The target is a DUF3906 domain-containing protein from Bacillaceae.

Target sequence: MNTYRIQMNCGQIAYLCDFFSQYEDEQIQTVLLSANRVQAVFEAKTPLDIEEAVKHLKQVFQLSKFGPGLYFTIKNM

Starting antibody Fv, numbered sequentially along each chain: VH: EVQLVQSGAEVKKPGASVKVSCKASGYTFIFSFIYWVRQAPGQGLEWIGEIFPLNRSTNFNEKFKSRATLTVDTSTSTAYLELSSLRSEDTAVYYCARDSALHYWGQGTLVTVSS VL: DIQMTQSPSSLSASVGDRVTITCKASQNVNNGLAWFQQKPGKAPKGLIRSATYLQSGVPSRFSGSGSGTDFTLTISSLQPEDFATYYCQQEDGGTITFGQGTKVEIK

Backbone model:
């Protein structure tokens, strides 16, 4: 089990805050730690390595009802 | 059900301050932005600023930055806007709103500034 | 400071008309553009986010188009409940700015 700090950036960051604040699936759990107008930081707990964790987070958000219309980035801190 | 319930109407004199409250319910208060927007009579919408309750990060419209203070009380799930050095042009309905795309709005608080 | 300019400021239309409202940003806001409807005495209601994406529960007669600096809200067949004031709003990065509003009145 790995713990990562994940930074997300988006001009409409509130969508990512709403989705990832207490998100959980079979692969990853995220908790929102902080946010400002364009950036949010999350703690992620997952058995995935960092590259797979970032890819998974991008995929689950893109498949949500908000993902297709947003330009965002997700990266390890 | 998400609800934002604001404090009642206020009448103030020029130079005074006003503090408007916004009590939130139906969601986890600390994980969503609270936005403040005002509307003068017969006019459009004007963004004042926002606060993120978890870390109290704020961002302001430069027009208001010197006179506006945004705070929260997480124990009561309440956000506050304080606007100082009031002028007659500050007469407006003040709204709080929550989350992405400003989906949930309070009922508004009329602040009247007159001599 | 990003300015949002709406056109027209007001319009008169009949039920069934196709209505278009435009919004121009003073600089590129990508697709960070939303549209709101407001009726007298009520808080605004979100219609469209990210320039083209309909909010939940909004009728399909509403549509948004554009990117960058030029955006359009279209109501394909105006209904009685659509007489209201419409605002565009940018949210792409550091600030939020609203257009001045477009009042849609019954002819």

The structures here are predictions, and every binding outcome is computed from their interfaces rather than measured.

The first design carries VH F33Y in CDR-H1, and predicted affinity falls sharply. The phenylalanine sits against target I13, A14, A35 and N36, whereas the tyrosine version cannot be placed reliably. There may be no room for the extra hydroxyl, though without a dependable structure that is a guess. The starting Fv remains the baseline.

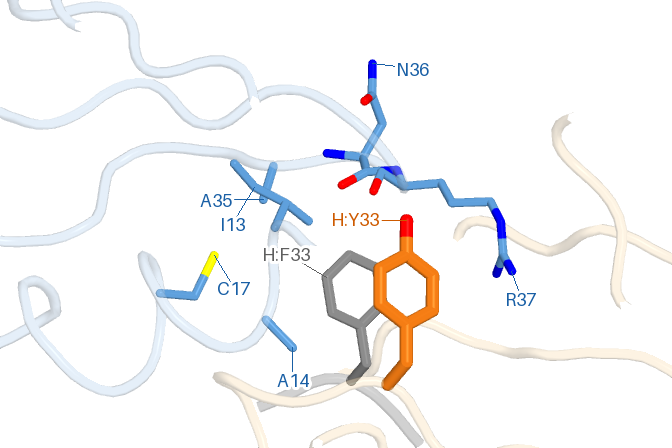
VH F33Y near target I13, A14, A35 and N36, with the old side chain gray, the new one orange and target residues blue. Each close-up shows one of several predicted models, with close polar atoms joined by dashes; only those that persist from model to model count as bonds in the text.

With VH F52L in CDR-H2, computed binding goes up. Leucine keeps the ring's contact with target A35 and gives up target L32, which VH L54 picks up. VH F31 also reaches target V31 and VH S57 hydrogen-bonds to the target A35 backbone, although VH F33 loses target N36. The smaller side chain seems to let its neighbors settle closer. This becomes the baseline.

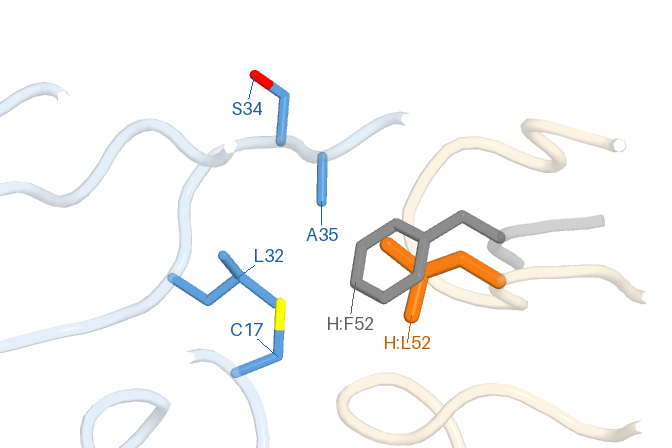
VH F52L with target C17, L32, S34 and A35.

VH L54I, in the same loop, lowers predicted affinity. Leucine lies against target L32 and L33, but isoleucine only grazes L32. Farther off, VL N30 loses target Y71 and VL D92 loses its hydrogen bond to target Q12. Branching nearer the backbone probably fits this hydrophobic patch less well.

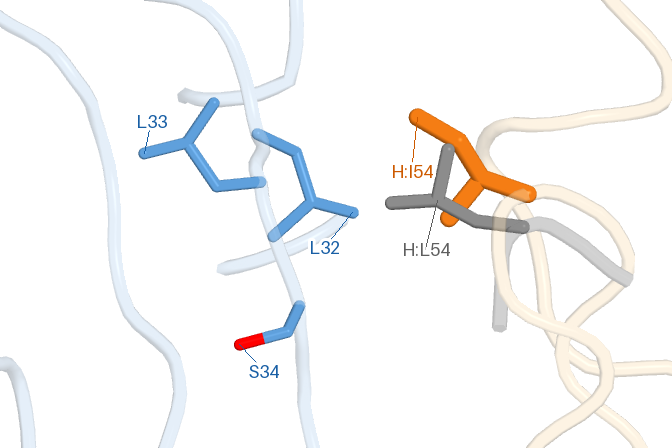
VH L54I beside target L32, L33 and S34.

Putting VL G93L into CDR-L3 leaves computed binding about level. Glycine makes a main-chain hydrogen bond with target G11, while leucine finds no lasting partner. Gains elsewhere, including salt bridges from VH R98 to target D18 and VH D99 to target R37, may offset losses at VH S57 and S100. The mutation is not kept.

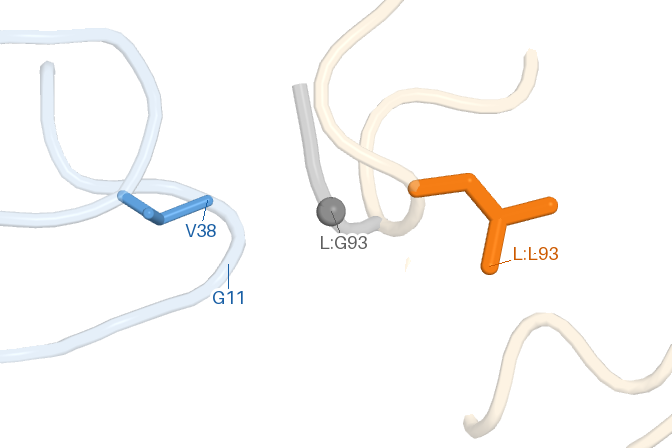
VL G93L with target G11 and V38.

VH E50D shortens an acidic side chain in CDR-H2, and predicted affinity rises. The glutamate pairs with target R37 in the starting model but has no stable contact in the current baseline. Aspartate rests against R37 and restores the salt bridge, suggesting that its shorter reach now places the charge better. It joins VH F52L in the baseline.

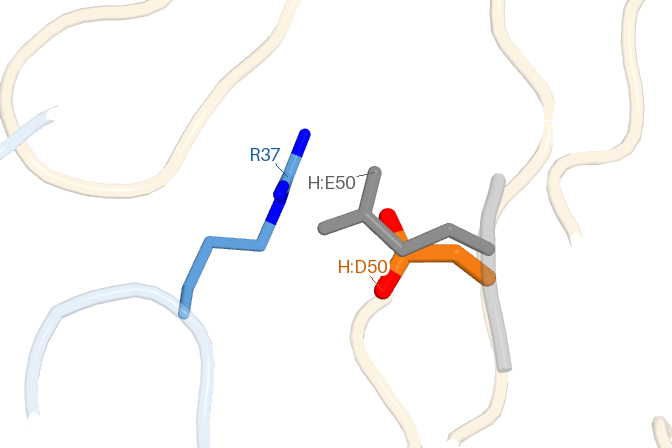
VH E50D and target R37.

Computed binding goes down with VH S32Y in CDR-H1. Serine only brushes target D18, while tyrosine presses against it. An aromatic ring may cost that carboxylate some of its water without offering enough in return.

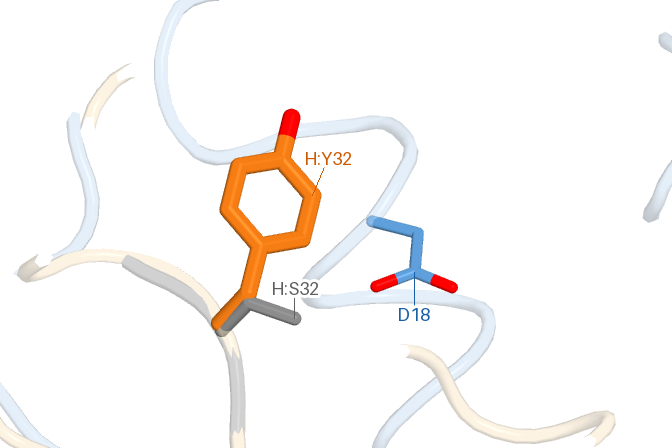
VH S32Y next to target D18.

In CDR-L1, VL N31A makes predicted affinity fall. Asparagine lightly touches target G69 and Y71; alanine keeps only the touch on G69, and the hydrogen bond from VL D92 to target Q12 disappears. Despite its faint contacts, the amide may help position this side of the interface.

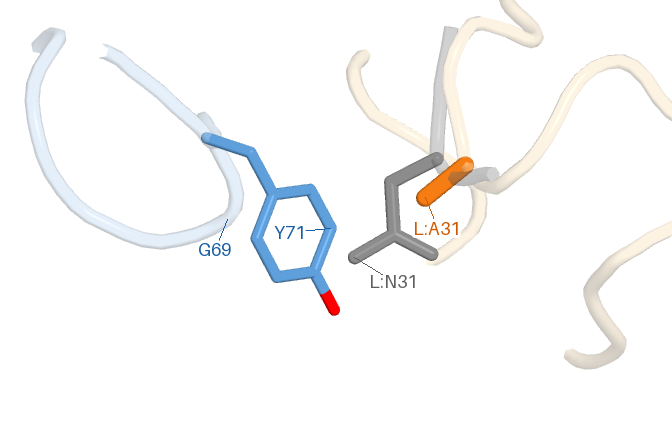
VL N31A with target G69 and Y71.

The next design, VH T28S in CDR-H1, shows essentially unchanged computed binding. Serine loses threonine's packing against target Q22 but preserves the hydrogen bond to it, so the methyl group looks dispensable. The baseline keeps threonine.

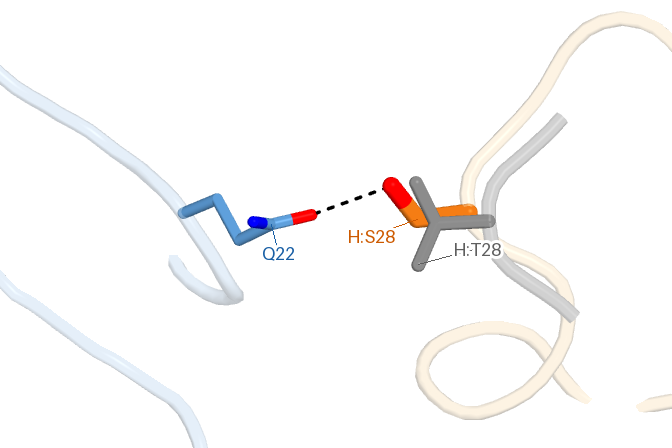
VH T28S beside target Q22.

With VL N30Y in CDR-L1, predicted affinity drops. Asparagine leans on target Y71, and although two tyrosines could in principle stack, the new ring makes no consistent target contact. The bond between VL D92 and target Q12 is lost again, so the larger residue may disturb its surroundings.

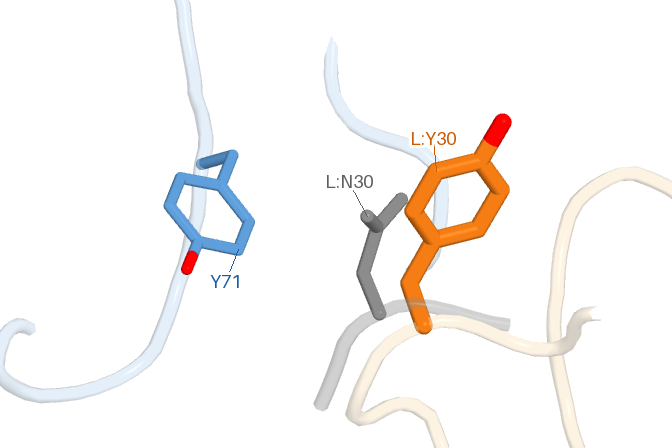
VL N30Y and target Y71.

VH F31N in CDR-H1 sends computed binding down. Phenylalanine spans target S21, Q22, V31 and L32, of which asparagine retains only S21. VH T28 also loses its hydrogen bond to target Q22. A new bond from VH Y35 to target R37 apparently cannot make up for leaving the hydrophobic residues uncovered.

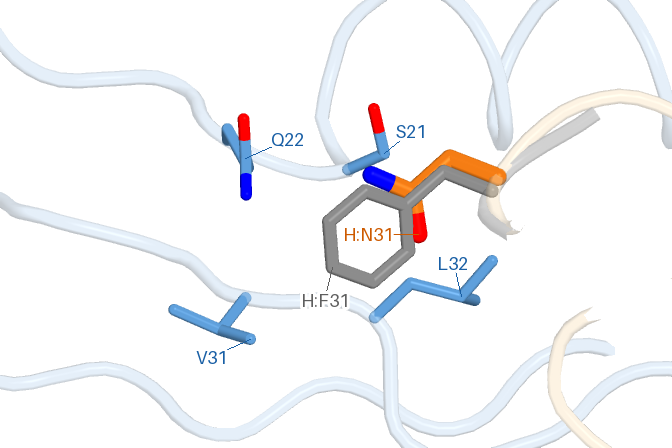
VH F31N with target S21, Q22, V31 and L32.

VH L52Y returns a ring to CDR-H2, and predicted affinity falls steeply. Tyrosine adds target C17 and L32 to leucine's contact with A35, but other residues pay: VH T28 and S57 lose their hydrogen bonds, and VH F31 leaves target V31. Together with the earlier gain from replacing phenylalanine, this suggests that an aromatic side chain here holds its neighbors off the target.

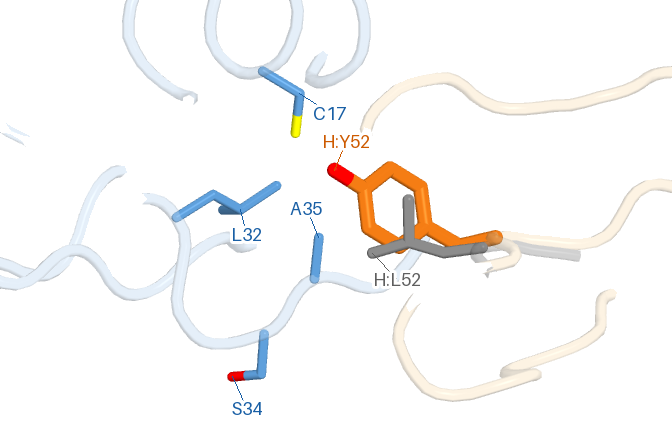
VH L52Y among target C17, L32, S34 and A35.

In CDR-H3, VH D99N leaves predicted affinity about where it was. Aspartate sits near the like charge of target D18, and asparagine turns that encounter into a hydrogen bond. VH Y35 also bonds to target R37, and VH A101 meets target Y15. These changes look favorable and do not explain the flat result. The baseline is unchanged.

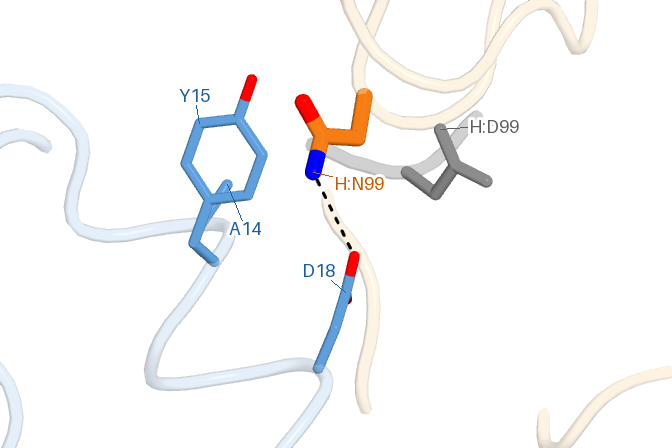
VH D99N with target A14, Y15 and D18.

Computed binding goes down a long way with VH S57K in CDR-H2. Serine hydrogen-bonds to the target A35 backbone, whereas lysine merely skims A35 and N36. Some contacts appear elsewhere, including the salt bridge from VH R98 to target D18, but VH F33 loses target A14, and the backbones of VH S100 and VL E91 lose their bonds to target D18 and Q12, respectively. The long, charged side chain probably shifts the fit across both chains.

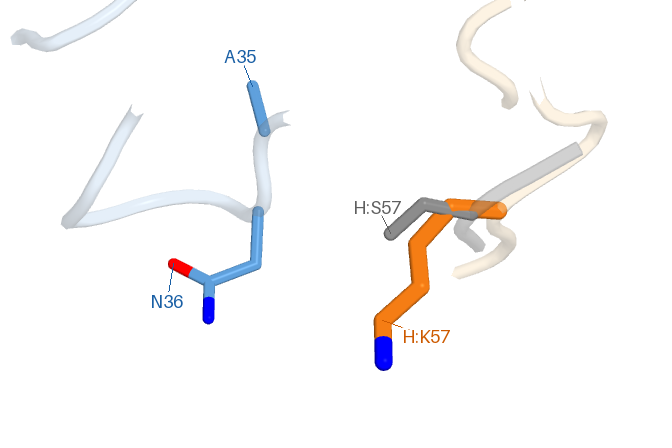
VH S57K beside target A35 and N36.

Back in CDR-H3, VH D99L raises predicted affinity. Leucine hardly reaches target A14, but the like-charge pairing with target D18 is gone. VH R98 now forms a salt bridge with D18, VH A101 meets target Y15 and VH F33 regains target N36. In exchange, VH F31 loses target V31 and VH S100 its backbone bond to target D18. Since asparagine also removes the charge without a gain, leucine's shape or hydrophobicity likely helps arrange the loop. The mutation enters the baseline.

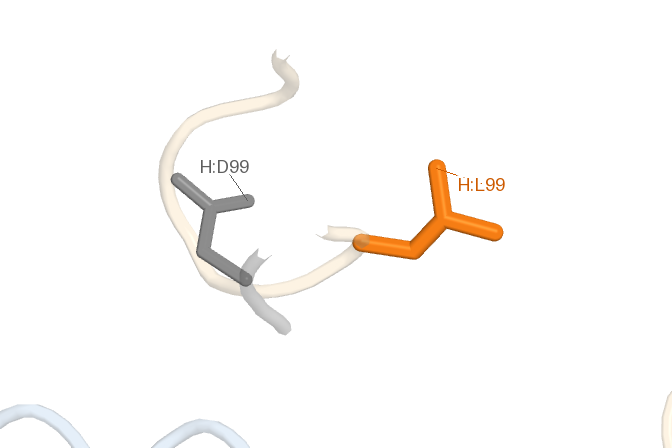
VH D99L, with the old binder laid onto the new pose and no target residue close enough to draw.

VL S50D in CDR-L2 brings computed binding down. Serine lies against target G69; aspartate instead contacts target Y15 and L70 and hydrogen-bonds to Y15. Meanwhile VL R49 loses its bond to the target P68 backbone, VL Y53 leaves target G69 and VH F33 leaves target A35. The disturbed fit seems to outweigh the gains, which include a backbone bond from VL G94 to target R37.

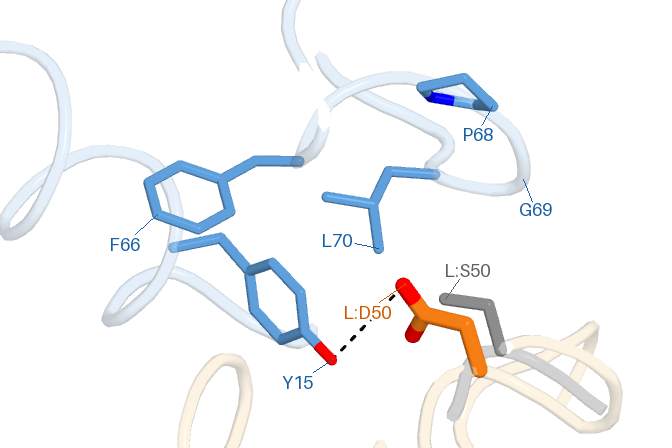
VL S50D with target Y15, P68, G69 and L70.

On introducing VH F31L, predicted affinity falls heavily. Leucine touches target S21, Q22 and L32 just as phenylalanine does, but VH T28 loses its bond to target Q22 and VH F33 loses target A35. The ring may help seat CDR-H1, although the contacts alone do not account for so large a drop.

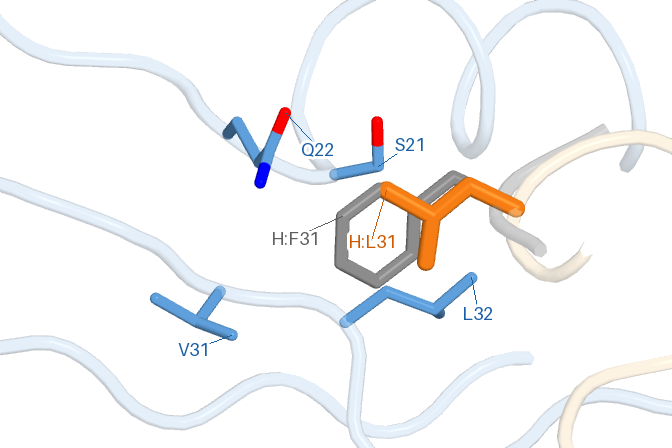
VH F31L near target S21, Q22, V31 and L32.

The framework mutation VL R49W lowers computed binding. Arginine rests on target Y15 and hydrogen-bonds to the backbone of target K65 and P68. Tryptophan trades those bonds for packing across target Y15, K65, F66 and L70. VL S50 and Y53 gain bonds to this loop's backbone, while VL E91 loses its packing against target Q12. The loop's carbonyls plausibly suit arginine's donors better than a bulky ring.

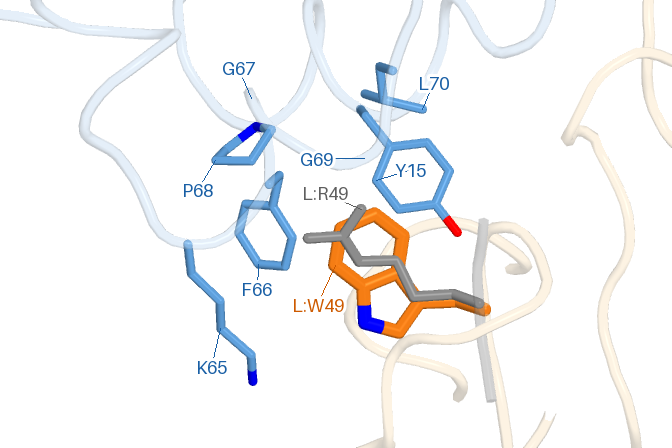
VL R49W with target Y15, K65, F66, P68 and L70.

With VH R98Y in CDR-H3, predicted affinity declines. Tyrosine touches target D18 and hydrogen-bonds to it, but arginine's salt bridge is gone. A neutral hydroxyl appears to be a poorer partner for this carboxylate than a positive charge.

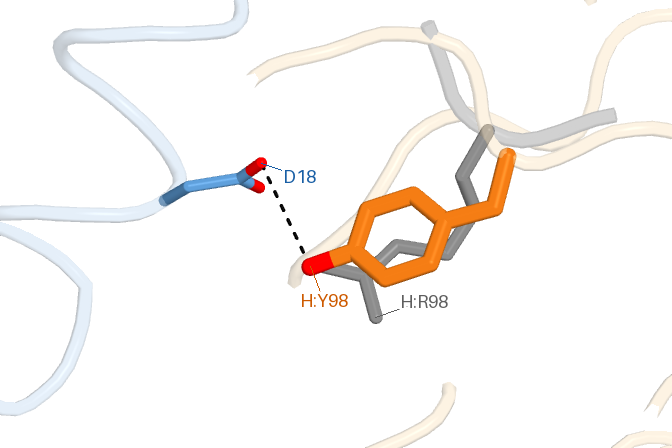
VH R98Y and target D18.

The best design overall combines VH F52L, E50D and D99L with an unchanged VL. Its predicted affinity is far above that of the starting Fv, and its interface is modelled with confidence.

Final sequence: VH: EVQLVQSGAEVKKPGASVKVSCKASGYTFIFSFIYWVRQAPGQGLEWIGDILPLNRSTNFNEKFKSRATLTVDTSTSTAYLELSSLRSEDTAVYYCARLSALHYWGQGTLVTVSS VL: DIQMTQSPSSLSASVGDRVTITCKASQNVNNGLAWFQQKPGKAPKGLIRSATYLQSGVPSRFSGSGSGTDFTLTISSLQPEDFATYYCQQEDGGTITFGQGTKVEIK

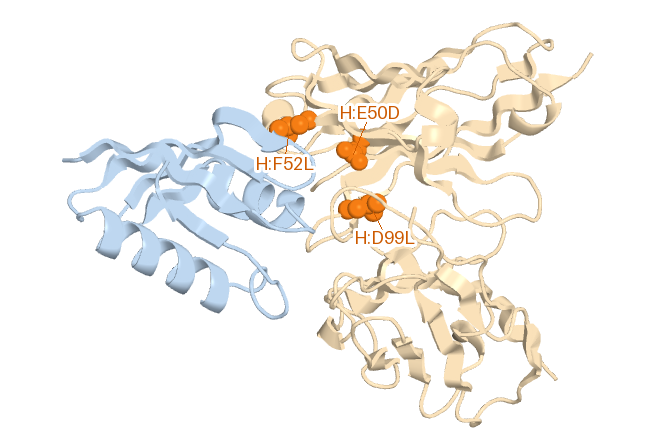
The whole final complex, with the target pale blue, the binder pale orange and side chains that differ from the start as orange spheres.

Against this target, the predictions favor closely fitted hydrophobic side chains: phenylalanine at VH 31 over target S21, Q22 and L32, phenylalanine at VH 33 against target I13, A14, A35 and N36, and leucines at VH 52 and 54 along the target strand from L32 to A35. They also favor complementary charges, with aspartate at VH 50 joining VL E91 at target R37, and arginine at VH 98 facing target D18. Beside that arginine, leucine at VH 99 does better than either aspartate or asparagine.

Around these anchors, the models prefer hydrogen-bond donors for the target backbone, notably VH S57 at target A35 and VL R49 at target K65 and P68. Small polar residues suit VH 32 and VL 30, 31 and 50, and either threonine or serine serves at VH 28. The changes to avoid are tyrosine at VH 33 or 52, lysine at VH 57 and loss of the ring at VH 31. Added bulk also calls for caution, because a side chain that touches more of the target often lowers computed binding while its neighbors lose their own contacts.